# Minibinder substitutions against an Actinomycetes ATP-binding cassette domain-containing protein

Target, an ATP-binding cassette domain-containing protein from Actinomycetes: MNVAPTAALWVDGIAAGYRGVPVLRGVSFEVAPGRVLGLVGPNGAGKSTLLDVVCGTLRPTAGRVWLFGRDITRLPVHRRARLGLGRTFQRLEPFTSLNIADNLLVAAEFGTRGTPPERLGRFRPRGPDVEAAPAGAGGETPAAVAHRLLRRFALVDFAGQPLSAVPTGVARLVEIARAMAAGARVLLLDEPSSGMSETQVLEFAATVRALRADGLSLVLVEHDPGLVAAVCDEVFELAVAADRVPG

Starting minibinder: MAQAKMYAAEIFPGMGVVKDSALEYYEKNGNEEGKEFIKEAEELIEEGGKLEDKVEELDDSDDEEAIEKLLKKQAKNIERMAKVRLKIRRAN

Predicted complex (target, then binder):
């Protein structure tokens, strides 16, 4: 029984736009831990703009964003990522020459063991003053994380293949798995079912439900009403903003 | 533009991992391969820092061509870090 759950993600009164043209006006919603929020609305309503504000690539003109109770509104993208915020991007694949297993292994290692360097022009020995690993109390090794995610996403048979050699649907699952390997606890997905067959959508829906059961919180931008109905715990409809504000 | 900033989030942790693993390998093995890993790590870290500085300079820019060029350089830098780390892992 949840008496007073804390939001995994809280978007509060967000206003934002580009070059003086408002796109978002007073947008508010919450995502509870381990829940899936469907973000729906017509093209041009600002769904991608909202994801940009949440991940930190667009500064809002008003309002705040909280991640697990921490105000992240002014944090740079890499600090939000270290706090567990992830977003998949499918147009650039920086690891296309690595096989899928290596993609996940490196993501787990970089995301769970990395130390932000203040000065990297000198090497210094590691001391015992290094604090606990961020991956949690269990301390799963990066190899164990990668193996678990290969199994979770049914990617074991693809593990030795380069990302460039697999079908688009598989590559999309790898990008999600990679974000999870890197430590995402809240994941932003922009139309992940685009281009999938009906069978693939059903399999993807089952995957999303399993991730939810594991405690992952998701924001899902989707057009497919069947997928939204199958996986989303709540739906937020983003309306087109009123006419632009005169200068 | 969003993608450039997300790559920056991967660069900082990767720098630490590559640096630490190169140092650990050299401390354990003391060979020329270990020296090369350290040299590669230093080069990638310096390049990554310069790329991050340039991303910050272009944050308010409308120069889409300059941004795309930086995205490609960041992607390459991150991939080279990953390759160095995998080499070290396999050498152990």
């Amino acid at each position: 029984m949840n008496v007073a759950p804390t939001a995994a993600l809280w978007v509060d009164g967000i206003a934002a736009g580009y070059r003086g043209v408002p796109v978002l006006r007073g947008v508010s919603f919450e995502v509870a831990p381990g829940r899936v929020l469907g973000l729906v609305g017509p093209n041009g309503a600002g769904k991608s703009t909202l994801l940009d504000v949440v991940c930190g690539t667009l500064r809002p003109t008003a309002g705040r964003v909280w991640l697990f109770g921490r105000d992240i509104t002014r944090l740079p993208v890499h600090r939000r990522a270290r706090l567990g915020l992830g977003r998949t991007f499918q147009r650039l694949e920086p690891f296309t020459s690595l096989n899928i297993a290596d993609n996940l292994l490196v993501a787990a290692e970089f995301g769970t063991r990395g130390t932000p360097p203040e000065r990297l022009g000198r090497f210094r020995p590691r001391g015992p003053d290094v604090e606990a690993a961020p991956a949690g109390a269990g301390g799963e090794t990066p190899a164990a994380v990668a193996h678990r995610l290969l199994r979770r996403f049914a990617l074991v048979d693809f593990a030795g293949q380069p990302l460039s050699a697999v079908p688009t649907g598989v590559a999309r699952l790898v990008e999600i798995a990679r974000a999870m390997a890197a430590g995402a606890r809240v994941l932003l997905l922009d139309e992940p079912s685009s281009g999938m067959s009906e069978t693939q959508v059903l399999e993807f829906a089952a995957t999303v439900r399993a991730l939810r059961a594991d405690g992952l919180s998701l924001v899902l931008v989707e057009h497919d009403p069947g997928l939204v109905a199958a996986v989303c715990d709540e739906v937020f409809e983003l309306a087109v903003a009123a006419d632009r504000v005169p200068g | 533009m969003a993608q450039a900033k997300m790559y920056a989030a991967e660069i900082f942790p990767g720098m630490g991992v590559v640096k630490d693993s190169a140092l650990e390998y050299y401390e354990k093995n003391g060979n020329e391969e270990g020296k090369e890993f350290i040299k590669e790590a230093e080069e990638l870290i310096e390049e990554g820092g310069k790329l991050e500085d340039k991303v910050e300079e272009l944050d308010d820019s409308d120069d889409e061509e300059a941004i795309e060029k930086l995205l490609k350089k960041q992607a390459k830098n991150i991939e080279r870090m990953a390759k160095v780390r995998l080499k070290i892992r396999r050498a152990n």

All structures and binding effects here are model predictions, and experiments might show otherwise.

## E10D, F12M, V17A

In the binder's first helix, Glu10 forms a salt bridge with target Arg178, Phe12 rests on target His78, and Val17 lies against target Glu109 and Phe110. With all three substituted, predicted binding is sharply reduced, and the starting design remains the template.

The binder shifts, Asp10 only grazes target Ala81, and Met12 and Ala17 make no lasting contact. Shorter or more flexible side chains probably bridge the gap less well, though their effects cannot be separated.

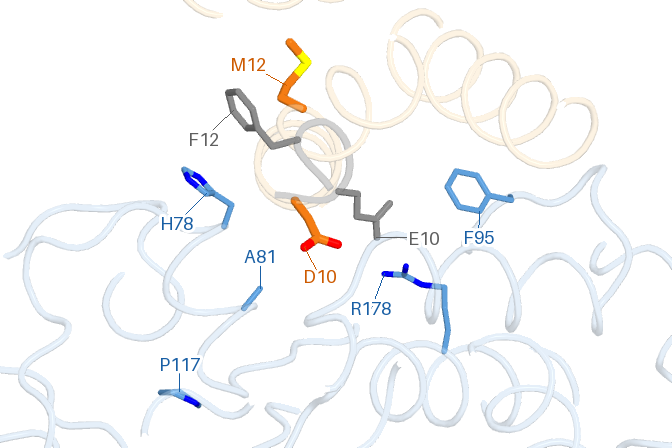
E10D and F12M near target His78, Ala81 and Arg178, with old side chains gray, new ones orange and target residues blue. These views use one predicted model apiece and draw its polar contacts as dashes; only those that persist from model to model count as bonds in the text.

## I78L

Binder Ile78, in the third helix, sits against target Phe95. Leucine here is predicted to be strongly beneficial, and this candidate becomes the template.

Leu78 keeps the same partner. Elsewhere, binder Glu24 gains a salt bridge to target Arg113 and binder Asp60 a backbone hydrogen bond to target Arg19, while binder Val18 leaves target Phe110. Leucine branches farther from the backbone and suits helices better, which may help the binder settle.

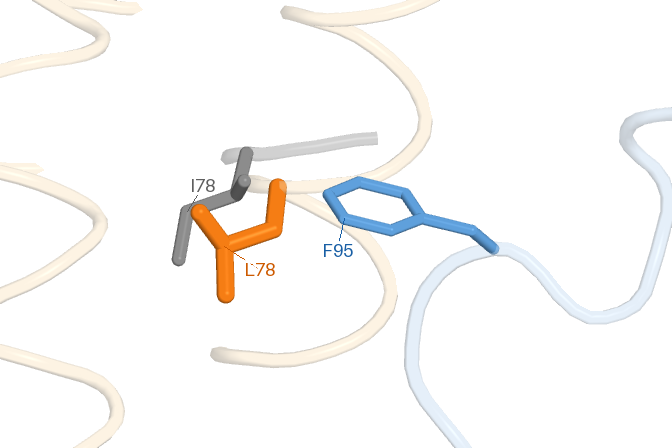
I78L beside target Phe95.

## A9V, E68Q, E79D

First-helix Ala9 touches target Val77 and His78. In the third helix, Glu68 pairs with target Arg91, while Glu79 contacts target Phe95 and hydrogen-bonds to target Ser97. Predicted binding is essentially unchanged, so the template stays.

Val9 meets target Val77 and Ala81, Gln68 loses the salt bridge, and Asp79 keeps only a hydrogen bond to Ser97. A new salt bridge from binder Asp60 to target Arg19 may offset the losses.

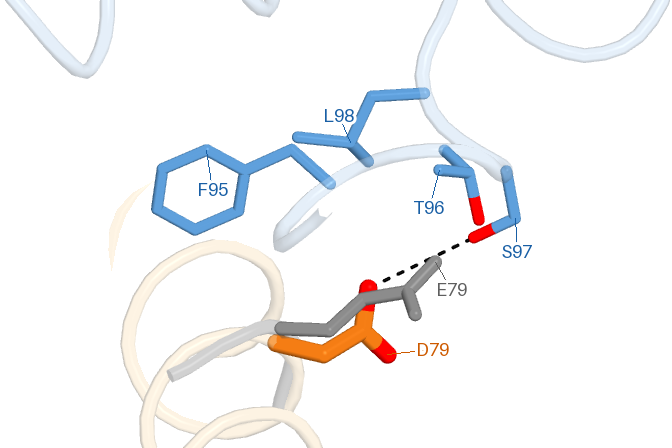
E79D with target Phe95, Thr96, Ser97 and Leu98.

## F12H

Binder Phe12 lies against target His78 and Pro116. The substitution is predicted to be neutral and is not kept.

His12 retains His78 but not Pro116, suggesting that a smaller, more polar ring suffices here.

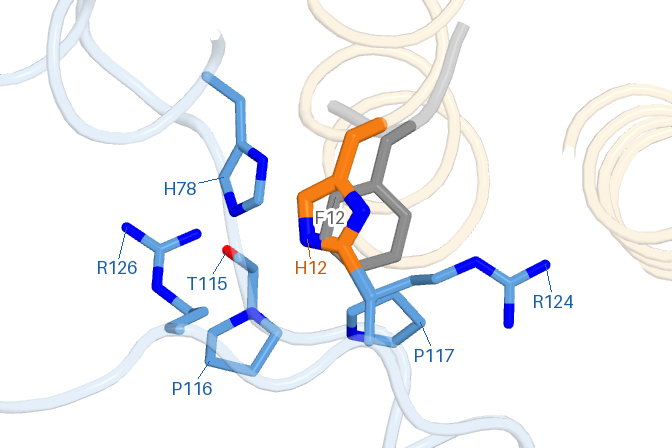
F12H near target His78 and Pro116.

## E10L, R85Y, R90E

Binder Glu10 now only skims target Phe110 and Arg178. In the third helix, Arg85 pairs with target Glu109 but lies near the like-charged target Arg113, and Arg90 brushes target Asp102. This candidate outperforms the template in silico and replaces it.

Leu10 settles on target Phe89, Tyr85 stays against Glu109, and Glu90 has no stable partner. Binder Gln3 also gains hydrogen bonds to the backbone of target Arg91 and Leu92. Added hydrophobic contact and relief of charge repulsion plausibly outweigh the salt bridges to Glu109 lost by binder positions 85 and 89.

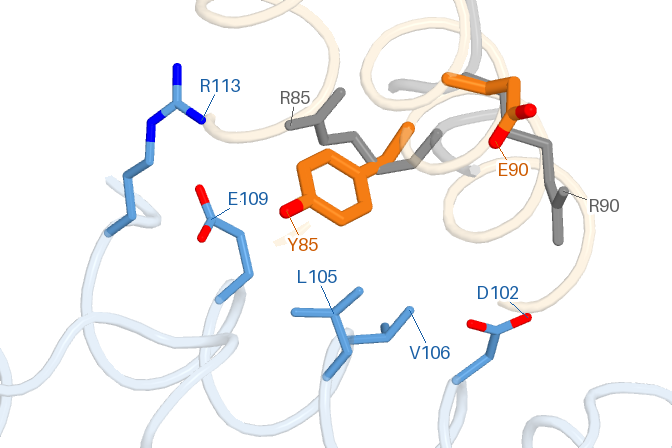
R85Y and R90E near target Asp102, Glu109 and Arg113.

## L23W, I45L, L71I

First-helix Leu23 contacts target Phe123 and Arg124, second-helix Ile45 contacts target Phe123, and third-helix Leu71 contacts target Leu92. Together the substitutions are expected to hurt binding badly, and they are discarded.

Trp23 finds no steady partner, Leu45 moves to target Leu120, and Ile71 stays on Leu92. Weaker coverage of the Phe123 loop is a possible cause, as is disturbed packing within the binder.

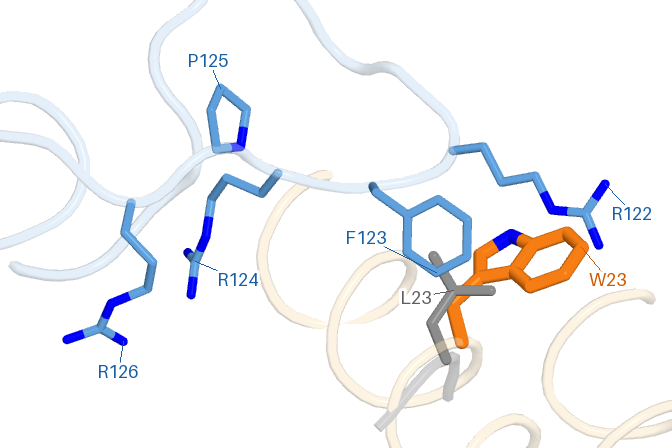
L23W beside the target loop from Arg122 to Arg126.

## E27A, D62A, E68K

Binder Glu27, in the first helix, grazes target Pro125, loop residue Asp62 forms a salt bridge with target Arg19, and Glu68 brushes target Leu92. Predicted binding is reduced, leaving the template in place.

Ala62 scarcely reaches Arg19, and Ala27 and Lys68 hold no contacts. The lost charge pair may matter, and lysine is probably a poor neighbor for target Arg91.

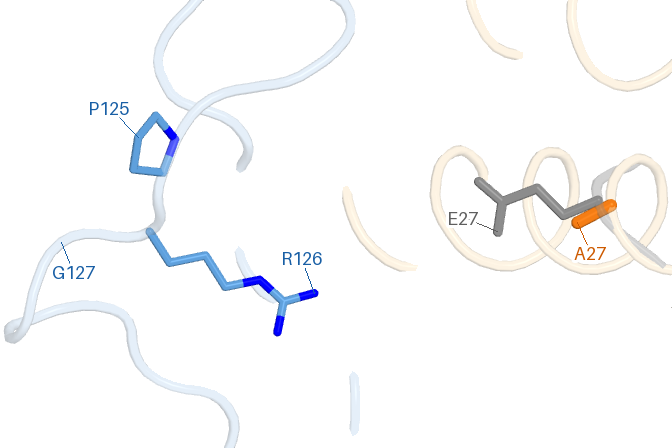
E27A near target Pro125, Arg126 and Gly127.

## V17A, E79D, R89Y

Binder Val17 touches target Glu109, Phe110 and Arg113, Glu79 engages target Phe95 and Ser97, and third-helix Arg89 rests on target Leu105. The candidate underperforms severely in silico and is dropped.

No reliable binding arrangement emerges, so the new contacts are unknown. E79D was tolerated in an earlier combination, which casts tentative suspicion on V17A or R89Y.

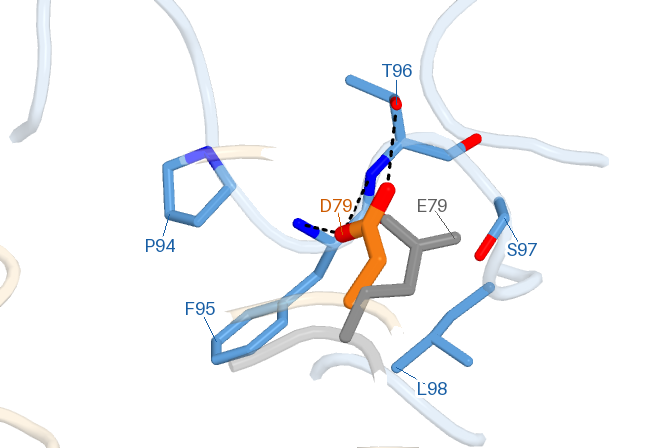
E79D beside the target stretch from Pro94 to Leu98.

## M15Y, E24I, E27K

Along the first helix, Met15 lies on target Pro117 and Leu120, Glu24 currently has no stable partner, and Glu27 skims target Pro125. The set is predicted to be strongly deleterious and is not retained.

Tyr15 keeps only Leu120, and the other two make no lasting contact. A rigid ring may fit less well than methionine, and Ile24 cannot pair with target Arg113, but the contacts do not fully explain so large a drop.

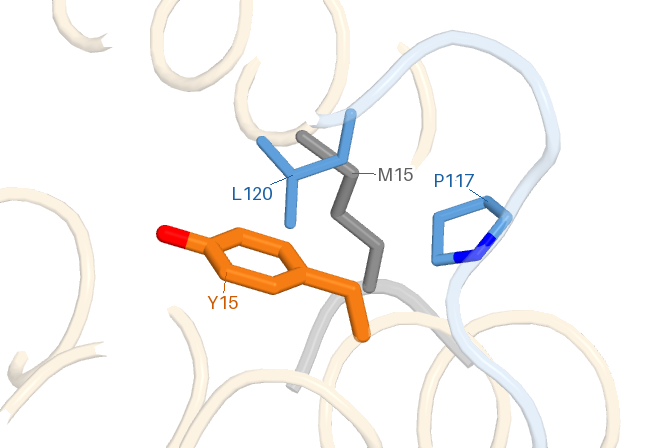
M15Y with target Pro117 and Leu120.

## L78M

Binder Leu78 rests on target Phe95. Methionine is expected to hurt binding, so leucine stays.

Met78 reaches both target Pro94 and Phe95, but neighboring binder Glu79 loses Phe95 and its hydrogen bond to the target Ser97 backbone, and binder Val17 leaves target Glu109. With isoleucine also disfavored, this site seems to select for shape as well as hydrophobicity.

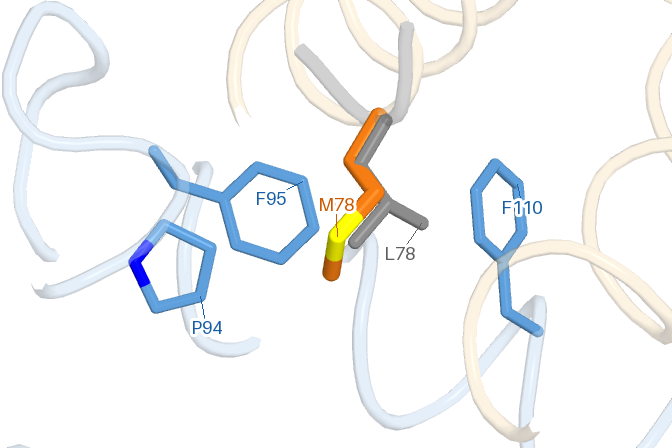
L78M near target Pro94, Phe95 and Phe110.

## M6Q, K19R, L71M

In the first helix, Met6 contacts target Arg87 and Phe89, and Lys19 contacts target Phe123, while third-helix Leu71 lies on target Leu92. Predicted binding is improved, making this the new template.

Gln6 keeps both contacts and adds hydrogen bonds to the backbone of target Arg87 and Thr88. Binder Arg19 and Met71 retain their predecessors' partners. An amide can satisfy exposed backbone groups as methionine cannot, an appealing explanation, although M6Q is not tested alone.

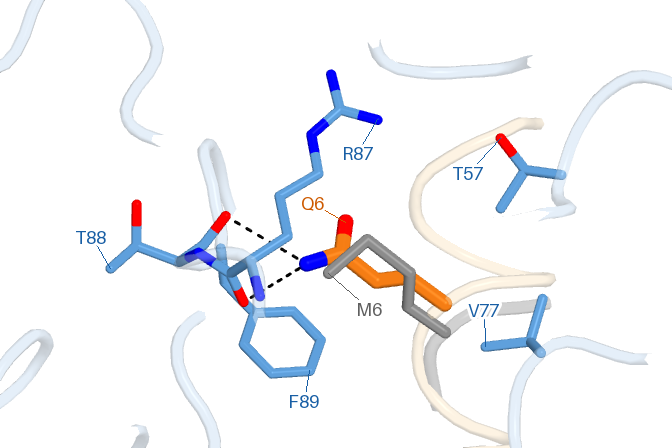
M6Q with target Arg87, Thr88 and Phe89.

## E68D, K72M, A82I

In the third helix, Glu68 pairs with target Arg91, Lys72 touches target Leu92, and Ala82 sits against target Phe95 and Val106. This candidate underperforms in silico and is set aside.

Asp68 and Met72 lose their partners, while Ile82 adds target Leu98. Binder Gln3 also releases Arg91. The bulkier residue at 82 may nudge the helices, and aspartate may be too short for the salt bridge.

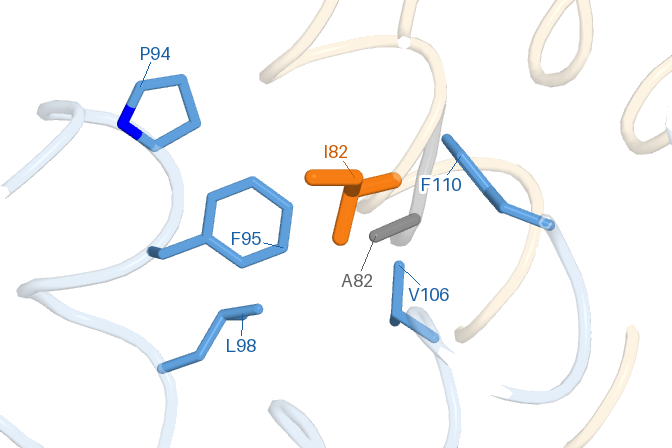
A82I among target Phe95, Leu98 and Val106.

## Q3W, V17H, E42F

First-helix Gln3 hydrogen-bonds to the target Arg91 backbone, Val17 contacts target Glu109, Phe110 and Arg113, and second-helix Glu42 lies on target Phe123. Predicted binding is greatly reduced, and the template stands.

Trp3 meets target Phe89 and Leu92, His17 loses Glu109, and Phe42 has no steady contact. The binder shifts, and its residues 3, 5 and 6 lose their hydrogen bonds to the target backbone. The added rings apparently cannot replace that polar network.

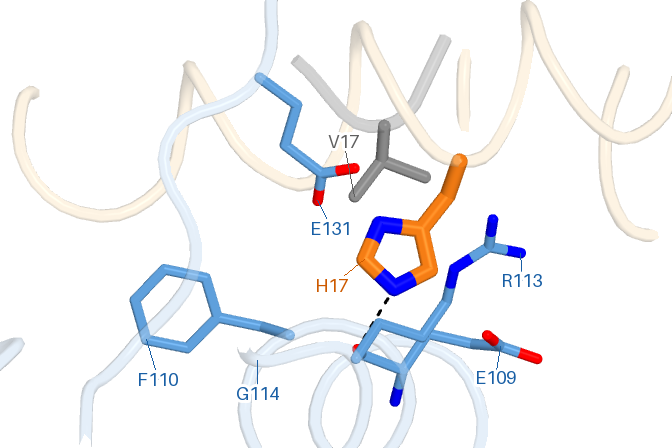
V17H near target Glu109, Phe110 and Arg113.

## L23M

Binder Leu23 now only brushes target Arg124. Methionine is predicted to be neutral and is not adopted.

Met23 makes no lasting contact, consistent with a peripheral position that accepts a similarly sized side chain.

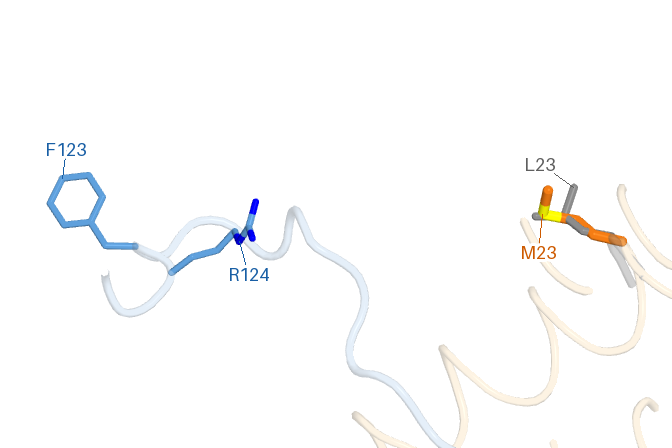
L23M near target Phe123 and Arg124.

## E46K, A82G, R89Y

Second-helix Glu46 has no stable target partner, Ala82 contacts target Phe95 and Val106, and Arg89 lies on target Leu105. The combination is expected to hurt binding considerably and is discarded.

Lys46 remains unengaged and Tyr89 keeps Leu105, but Gly82 hardly reaches its partners and the binder shifts. Glycine removes a well-placed methyl group and may loosen the helix, although R89Y could also contribute.

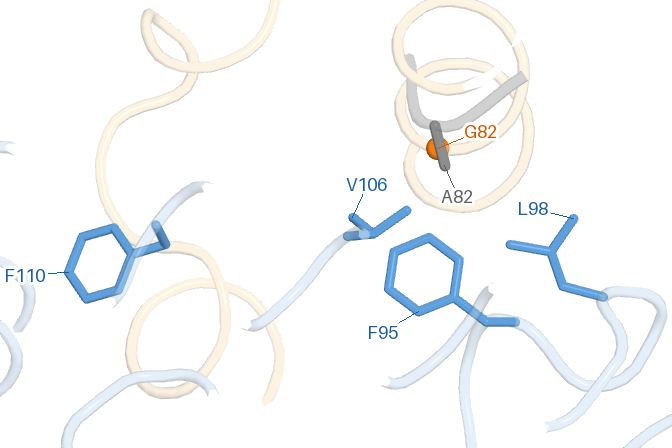
A82G near target Phe95 and Val106.

## K5R, R19Y, E68H

First-helix Lys5 hydrogen-bonds to the target Thr57 backbone, binder Arg19 rests on target Phe123, and Glu68 pairs with target Arg91. These substitutions are predicted to be deleterious, so the template is kept.

Arg5 touches Thr57 without the hydrogen bond, Tyr19 merely grazes target Arg119, and His68 has no partner. Each gives up an interaction, and the losses probably add up.

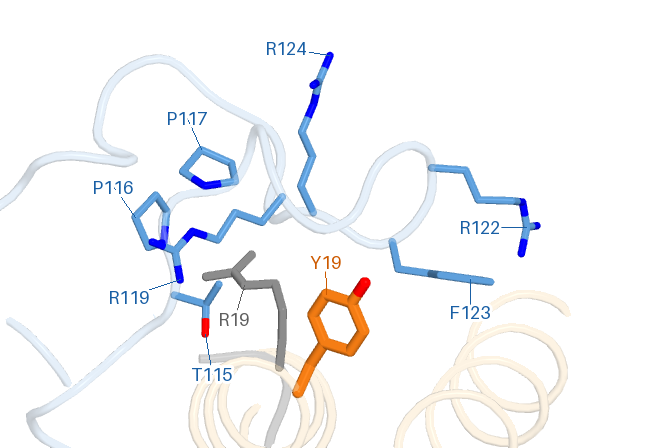
R19Y near target Arg119 and Phe123.

## Y7R, A9Q, R89A

First-helix Tyr7 contacts target Phe89 and hydrogen-bonds to the target Leu92 backbone. Ala9 skims target Val77, His78 and Ala81, and Arg89 lies on target Leu105. The candidate underperforms by a wide margin in silico and is not kept.

Arg7 retains only Phe89, Gln9 gains nothing firm, and Ala89 loses contact. The binder shifts, with Gln3 and Lys5 losing their hydrogen bonds to the target backbone, suggesting again that the first helix needs precise placement.

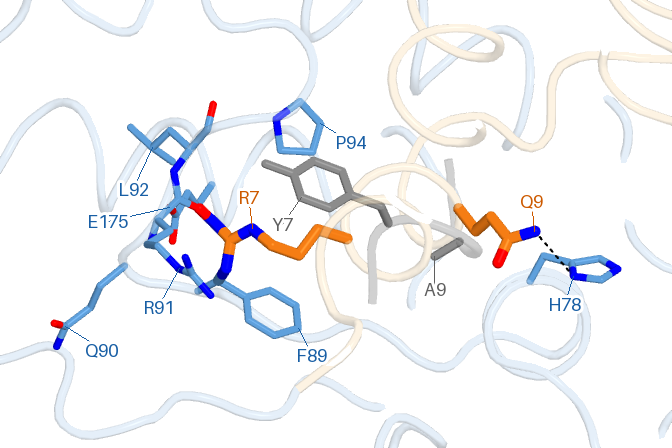
Y7R and A9Q near target His78, Phe89 and Leu92.

## Final design

The best design carries M6Q, E10L, K19R, L71M, I78L, R85Y and R90E. Its predicted binding is greatly improved over the start, and its interface is modelled with confidence.

Final sequence: MAQAKQYAALIFPGMGVVRDSALEYYEKNGNEEGKEFIKEAEELIEEGGKLEDKVEELDDSDDEEAIEKLMKKQAKNLERMAKVYLKIREAN

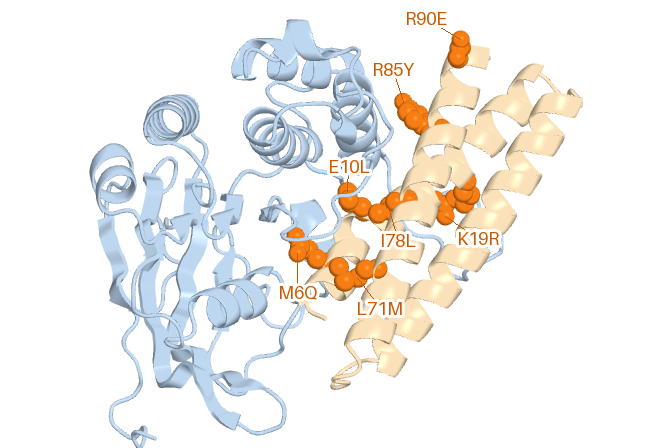
The final complex, with the target pale blue, the binder pale orange and side chains that differ from the start as orange spheres.

## What the predictions favor

The predictions favor a well-fitted hydrophobic face on the binder's third helix. The clearest preference is leucine at 78, over isoleucine or methionine, against target Phe95. Evidence from combined substitutions supports alanine at 82 against target Phe95 and Val106, and uncharged tyrosine at 85 by target Glu109. Binder Leu86 covers target Leu98 and Val106 but was never varied.

On the first helix, the favored design uses Gln3, Lys5, Gln6 and Tyr7 to hydrogen-bond to the target backbone at Thr57, Arg87, Thr88, Arg91 and Leu92. Nonpolar Leu10, Met15 and Val17 cover target Phe89, Leu120 and Phe110, respectively. A ring at binder position 12 suits target His78, and acidic binder residues at 24 and 68 complement target Arg113 and Arg91, though the latter pairing appears dispensable in one candidate.

The predictions argue against glycine or added bulk at binder position 82, and against disrupting the first helix's hydrogen bonds. Every candidate that replaces binder Val17 or Arg89 is predicted to bind much more weakly, although neither position is tested alone.